Engineer: How does a nanobody grip a stretch of beta strands where aromatic and aliphatic side chains lie among charged and polar ones? The target is the zinc-finger of transposase IS204/IS1001/IS1096/IS1165 from Clostridia.

Target sequence: MQINNNFIKKLLDLQDLDIIYFNVNNGIFNIFATSSNKQVYCPRCGHITNKVHDRRYQDYEHLPIWNLKTIISLEIKRYKCSCNPEHPFTETFNFIRKHQRRTIAYEKYIFTLAHKNTIQNVADIIGISHGACQRIYNFYAKDKLESLEPEPLTLLGIDDIANVKVIITIQ

Starting nanobody: EVQLVESGGGVVQPGGSLRLSCVASRITISNSIMAWYRQTPGNQRDWLATIYPEDVTKYADSVKGRFTVSRDNAKNTVYLQMNSLRPEDTALYYCRDLYYEYWGQGTLVTVSS

Analyst: It has to cover the nonpolar surface while offering partners to the polar groups it takes out of water. All structures and binding effects here are predictions, and experiments might disagree. Numbering is sequential along each chain, with no antibody scheme applied.

Engineer: What does P53→G do in the binder's CDR2?

Analyst: Predicted affinity decreases sharply. Proline rests against target F32 while its backbone hydrogen-bonds to target Y21, but the glycine variant has no reliable placement. Losing the ring probably removes both a contact surface and a restraint on the loop.

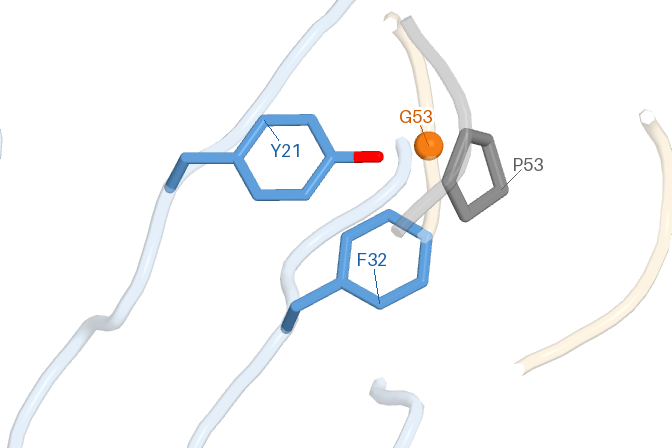
P53→G overlaid on the parent pose near target Y21 and F32, with the old side chain gray, the new orange and target residues blue. The close-ups each come from a single predicted structure, whose polar contacts are dashed; a bond that most other predictions lack is treated as absent in the text.

Engineer: What about V56→L/K58→I/Y99→F, spanning CDR2 and CDR3?

Analyst: Predicted binding is reduced. Leucine adds target I20 to valine's contact with Y21, while isoleucine loses lysine's faint touch on I20. Phenylalanine still meets target Y57 and D59 but cannot make tyrosine's hydrogen bonds to D59 and S73. That loss may matter, though the trial does not separate the substitutions.

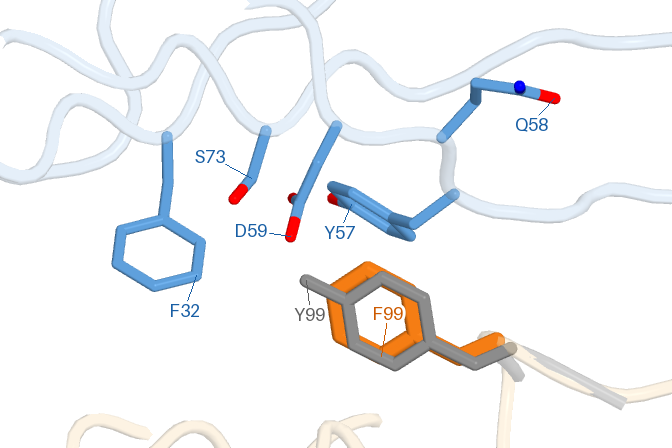
Y99→F with target Y57, D59 and S73.

Engineer: And L98→Y in CDR3?

Analyst: It is strongly disfavored by the calculation. Leucine lies against target Y57, and their backbones share a hydrogen bond. With tyrosine, no dependable complex emerges, perhaps because a broad, rigid ring fits poorly where the backbones approach.

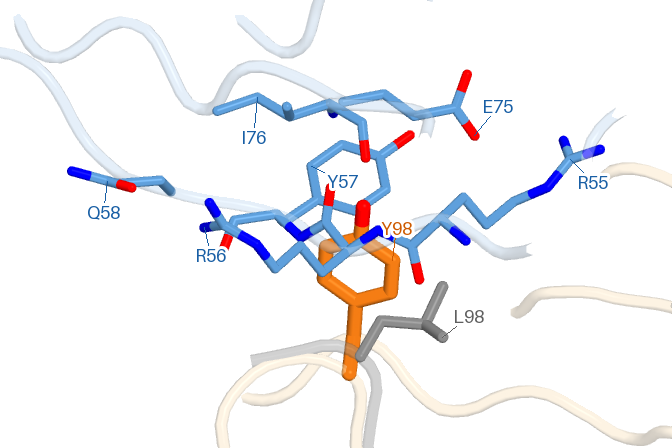
L98→Y overlaid on the parent pose near target R55, Y57 and E75.

Engineer: How does E54→N in CDR2 fare?

Analyst: It is predicted to weaken binding greatly. Glutamate contacts and hydrogen-bonds to target N23, whereas asparagine leaves the binding mode uncertain. The lost charge may matter, but N23 is neutral, so the contacts do not fully explain this.

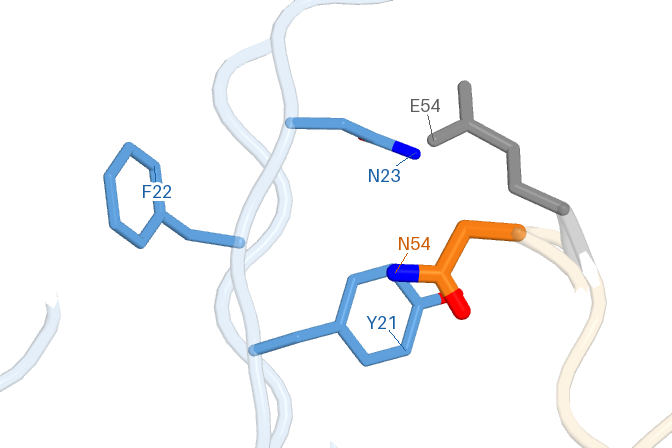
E54→N overlaid on the parent pose beside target Y21 and N23.

Engineer: What happens with E101→G in CDR3?

Analyst: Predicted affinity increases, and this becomes the parent sequence. Either residue only grazes target R56. Elsewhere, binder R96 gains a salt bridge to target D54, although it also nears the like-charged R56, and the backbone of binder Y99 gains a hydrogen bond to R56. The benefit seems indirect, with glycine possibly letting the loop settle differently.

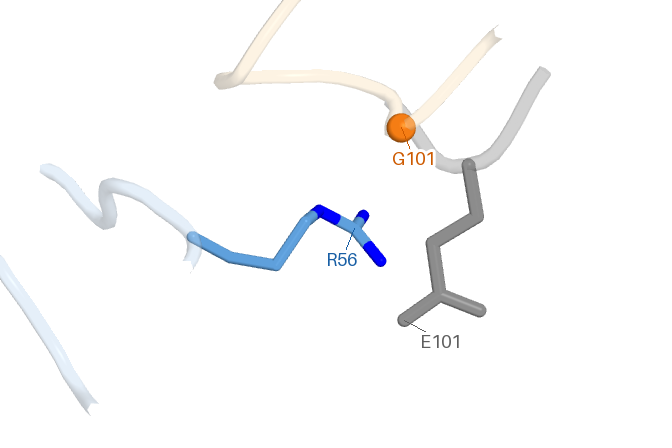
E101→G beside target R56.

Engineer: And Y99→R in the same loop?

Analyst: Predicted binding is improved, so arginine is carried forward. Tyrosine lies against target Y57 and hydrogen-bonds to D59 and S73. Arginine keeps the S73 bond and forms a salt bridge with D59. That charge pairing plausibly outweighs the losses, which include backbone hydrogen bonding to target R56, binder R96's salt bridge and binder E54's contact with target Y21.

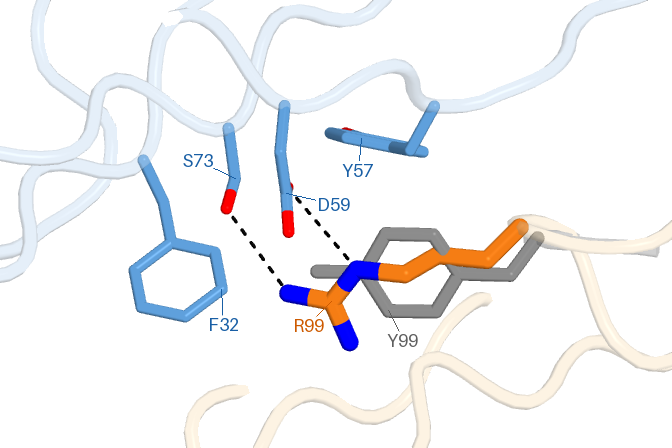
Y99→R with target Y57, D59 and S73.

Engineer: What does L98→F do on this parent?

Analyst: Predicted affinity decreases steeply. Phenylalanine touches target R55 and Y57 but loses leucine's backbone bond to Y57. Binder R99 also loses its links to target D59 and S73, and binder P53 leaves target F32. Accommodating the ring appears to disturb both loops.

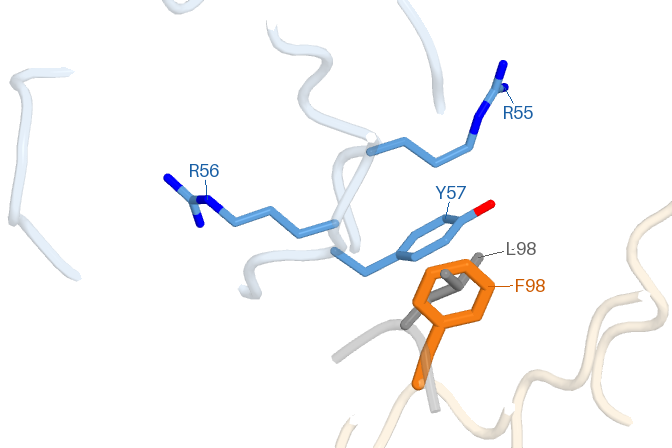
L98→F with target R55, R56 and Y57.

Engineer: And a small polar residue there, L98→N?

Analyst: Predicted binding is greatly reduced. Asparagine preserves the backbone bond to target Y57 but loses leucine's packing against it. This suggests that the backbone bond needs a suitable nonpolar side chain alongside it.

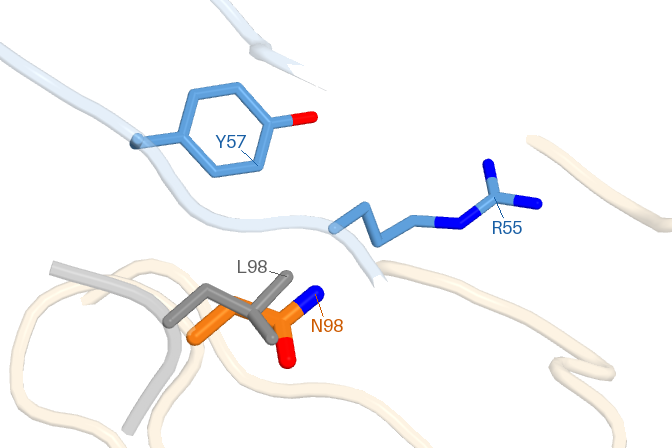
L98→N with target R55 and Y57.

Engineer: What about Y52→F/E54→D/L98→M, across CDR2 and CDR3?

Analyst: The combination is favored by the calculation and becomes the parent sequence. Phenylalanine keeps tyrosine's contacts with target I20, Y21, F32 and Y57, giving up the hydrogen bond to Y57. The shorter aspartate still hydrogen-bonds to target N23, and now leans against Y21 and hydrogen-bonds to it. Methionine retains the backbone bond to Y57 while its flexible chain lies against target R55, whose side chain has a nonpolar stem. No one substitution can be given the credit.

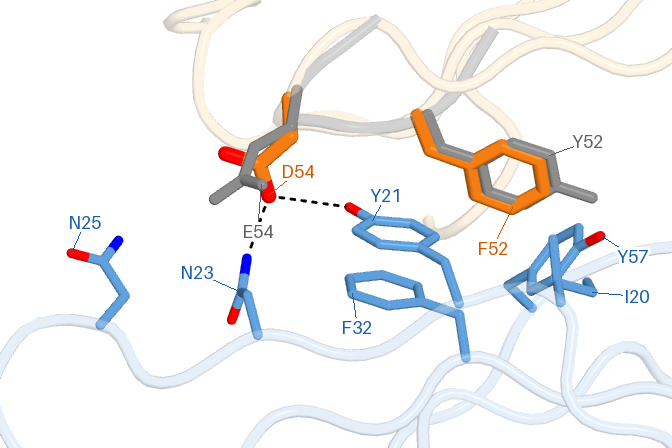
Y52→F/E54→D with target I20, Y21, N23, F32 and Y57.

Engineer: How does F52→M/M98→V/R99→H compare?

Analyst: It is heavily disfavored by the calculation, and no trustworthy pose results. It removes the ring at the target's aromatic patch, puts a branched residue at the backbone pairing with target Y57, and offers target D59 a mostly neutral partner. Any of these could contribute.

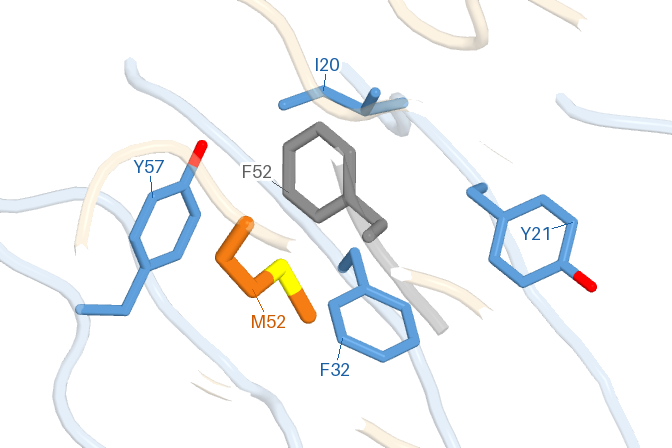
F52→M with target I20, Y21, F32 and Y57.

Engineer: What about R99→V alone?

Analyst: Predicted affinity decreases markedly. In this parent, arginine lies along target Y57 and D59, forming the salt bridge and the hydrogen bond to S73. Valine merely brushes Y57, the binder shifts, and its framework Q44 loses a hydrogen bond to target K80. A short nonpolar side chain presumably lacks both the reach and the chemistry for this spot.

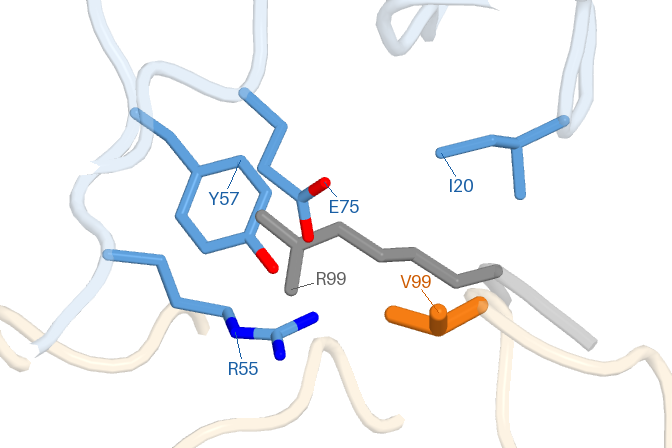
R99→V, with the parent overlaid on the new pose, near target I20, R55, Y57 and E75.

Engineer: And R99→K?

Analyst: Predicted binding is essentially unchanged, and arginine stays. Lysine keeps the contact and salt bridge with target D59 without engaging Y57 or S73. A positive charge that reaches D59 therefore seems to supply most of what arginine offers.

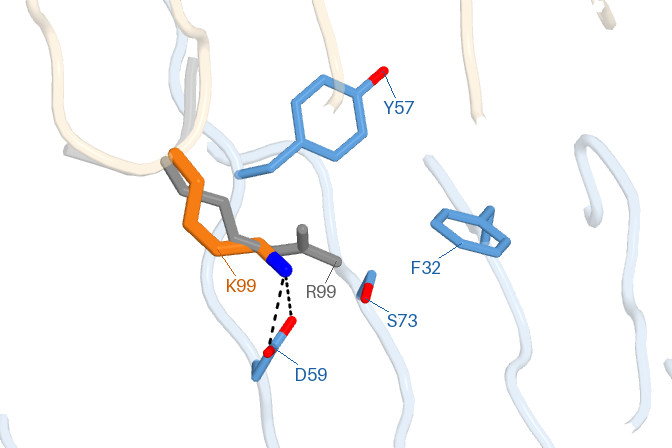
R99→K with target Y57, D59 and S73.

Engineer: What does F52→K do in CDR2?

Analyst: It is predicted to weaken binding severely. Phenylalanine nestles among target I20, Y21, F32 and Y57, whereas the lysine variant cannot be placed with confidence. The likely costs are losing the ring's surface and pulling a charge out of water into a largely nonpolar patch.

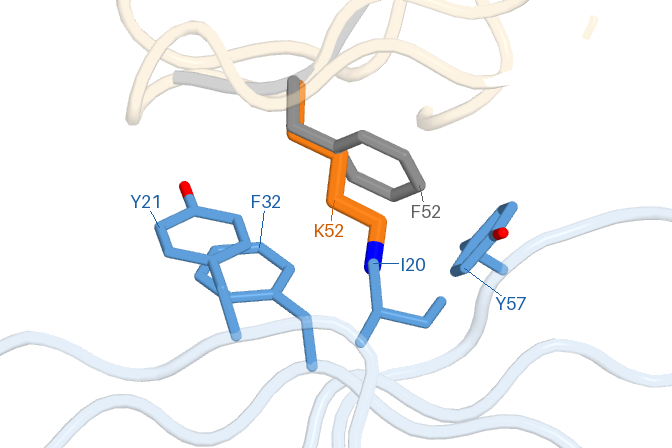
F52→K overlaid on the parent pose among target I20, Y21, F32 and Y57.

Engineer: And R96→P, at the start of CDR3?

Analyst: Predicted binding is reduced. Arginine hydrogen-bonds to the backbone of target R55, while proline has no donor and makes no lasting contact. Binder D54 also loses its bond to target Y21, so the effect may extend beyond CDR3.

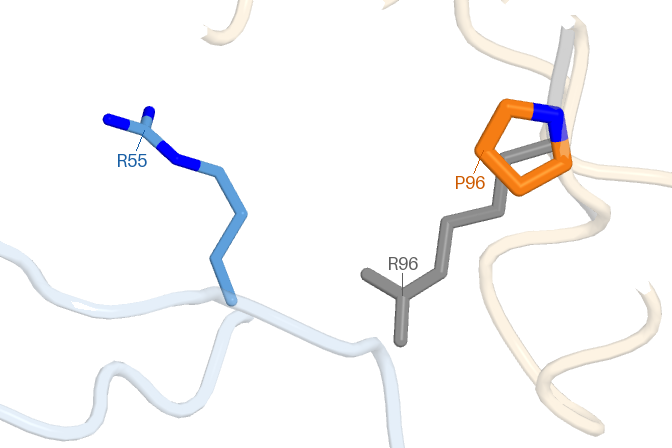
R96→P beside target R55.

Engineer: What happens with the reversion D54→E in the binder?

Analyst: Predicted affinity stays about the same, and aspartate is retained. Glutamate keeps the hydrogen bond to target N23 and rests against it, giving up aspartate's interactions with Y21. Either acid seems to serve, which suggests that the earlier combined gain owes little to this position.

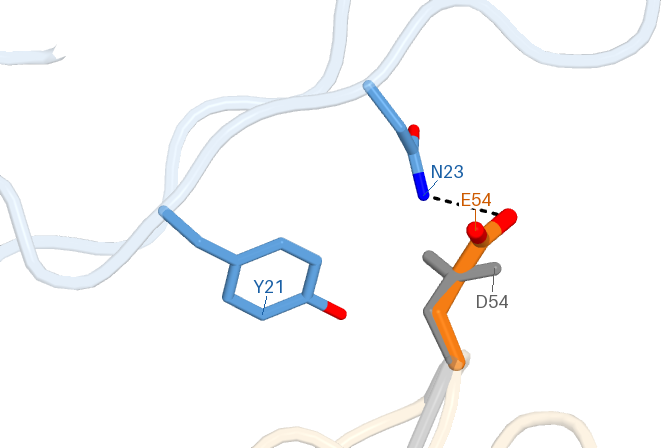
D54→E with target Y21 and N23.

Engineer: How about I33→V/F52→Y/D54→Q, across CDR1 and CDR2?

Analyst: The set is strongly disfavored by the calculation. Valine keeps isoleucine's contacts with target F32 and Y57, and tyrosine restores a hydrogen bond to Y57. Glutamine touches target N23 but lacks aspartate's bonds to Y21 and N23. Binder K58 also loses its packing against target I20, as does binder R99 against Y57 and D59. Blaming the lost acid would fit the asparagine result, but this trial cannot isolate it.

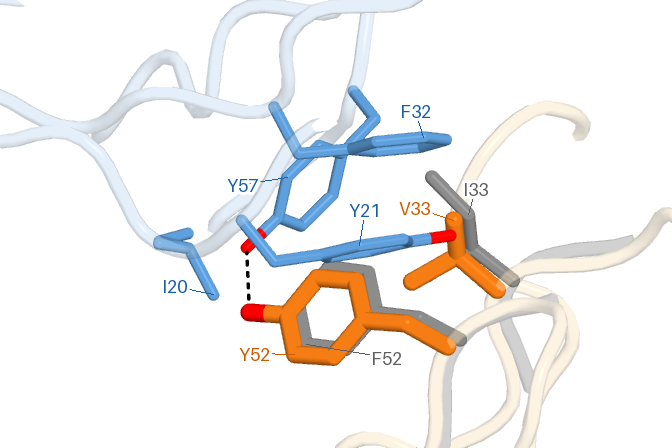
I33→V/F52→Y with target I20, Y21, F32 and Y57.

Engineer: And I29→V in CDR1?

Analyst: Predicted binding is effectively unchanged, so the parent sequence stands. Neither residue makes sustained contact with the target, which probably explains why trimming a carbon matters little.

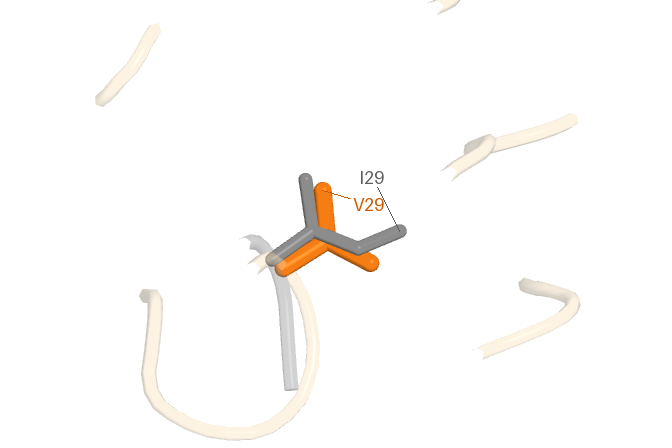
I29→V, with no target residue close enough to be drawn.

Engineer: Which design comes out best overall?

Analyst: The one carrying Y52→F/E54→D/L98→M/Y99→R/E101→G. Its predicted binding is much improved over the start, and its interface is modelled with confidence.

Final nanobody: EVQLVESGGGVVQPGGSLRLSCVASRITISNSIMAWYRQTPGNQRDWLATIFPDDVTKYADSVKGRFTVSRDNAKNTVYLQMNSLRPEDTALYYCRDMRYGYWGQGTLVTVSS

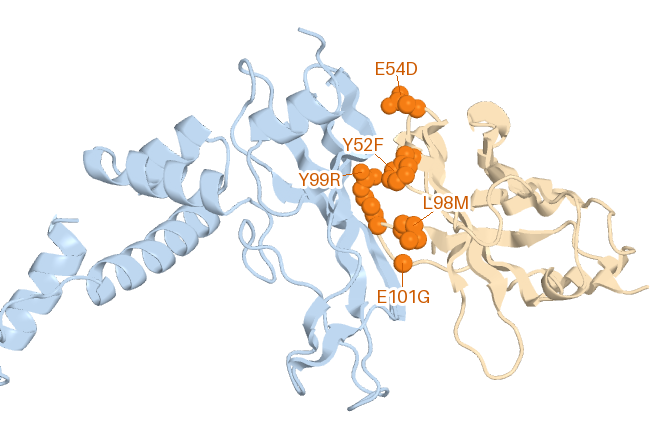
The final complex, with the target pale blue, the binder pale orange and side chains that differ from the start as orange spheres.

Engineer: So what does this target want from a binder?

Analyst: In CDR2, the predictions favor an aromatic ring at 52 against target I20, Y21, F32 and Y57, proline at 53, and either acid at 54 beside target N23. In CDR3, they favor arginine at 96 for the backbone of target R55, leucine or methionine at 98 for packing alongside the backbone bond to target Y57, and arginine or lysine at 99 for target D59. Glycine is preferred to glutamate at 101. Binder I33, Q44, W47, V56 and K58 add contacts, though none is tested alone.

The predictions argue against lysine at 52, glycine at 53, a neutral amide at 54, proline at 96, an aromatic or small polar residue at 98, and a short nonpolar residue at 99.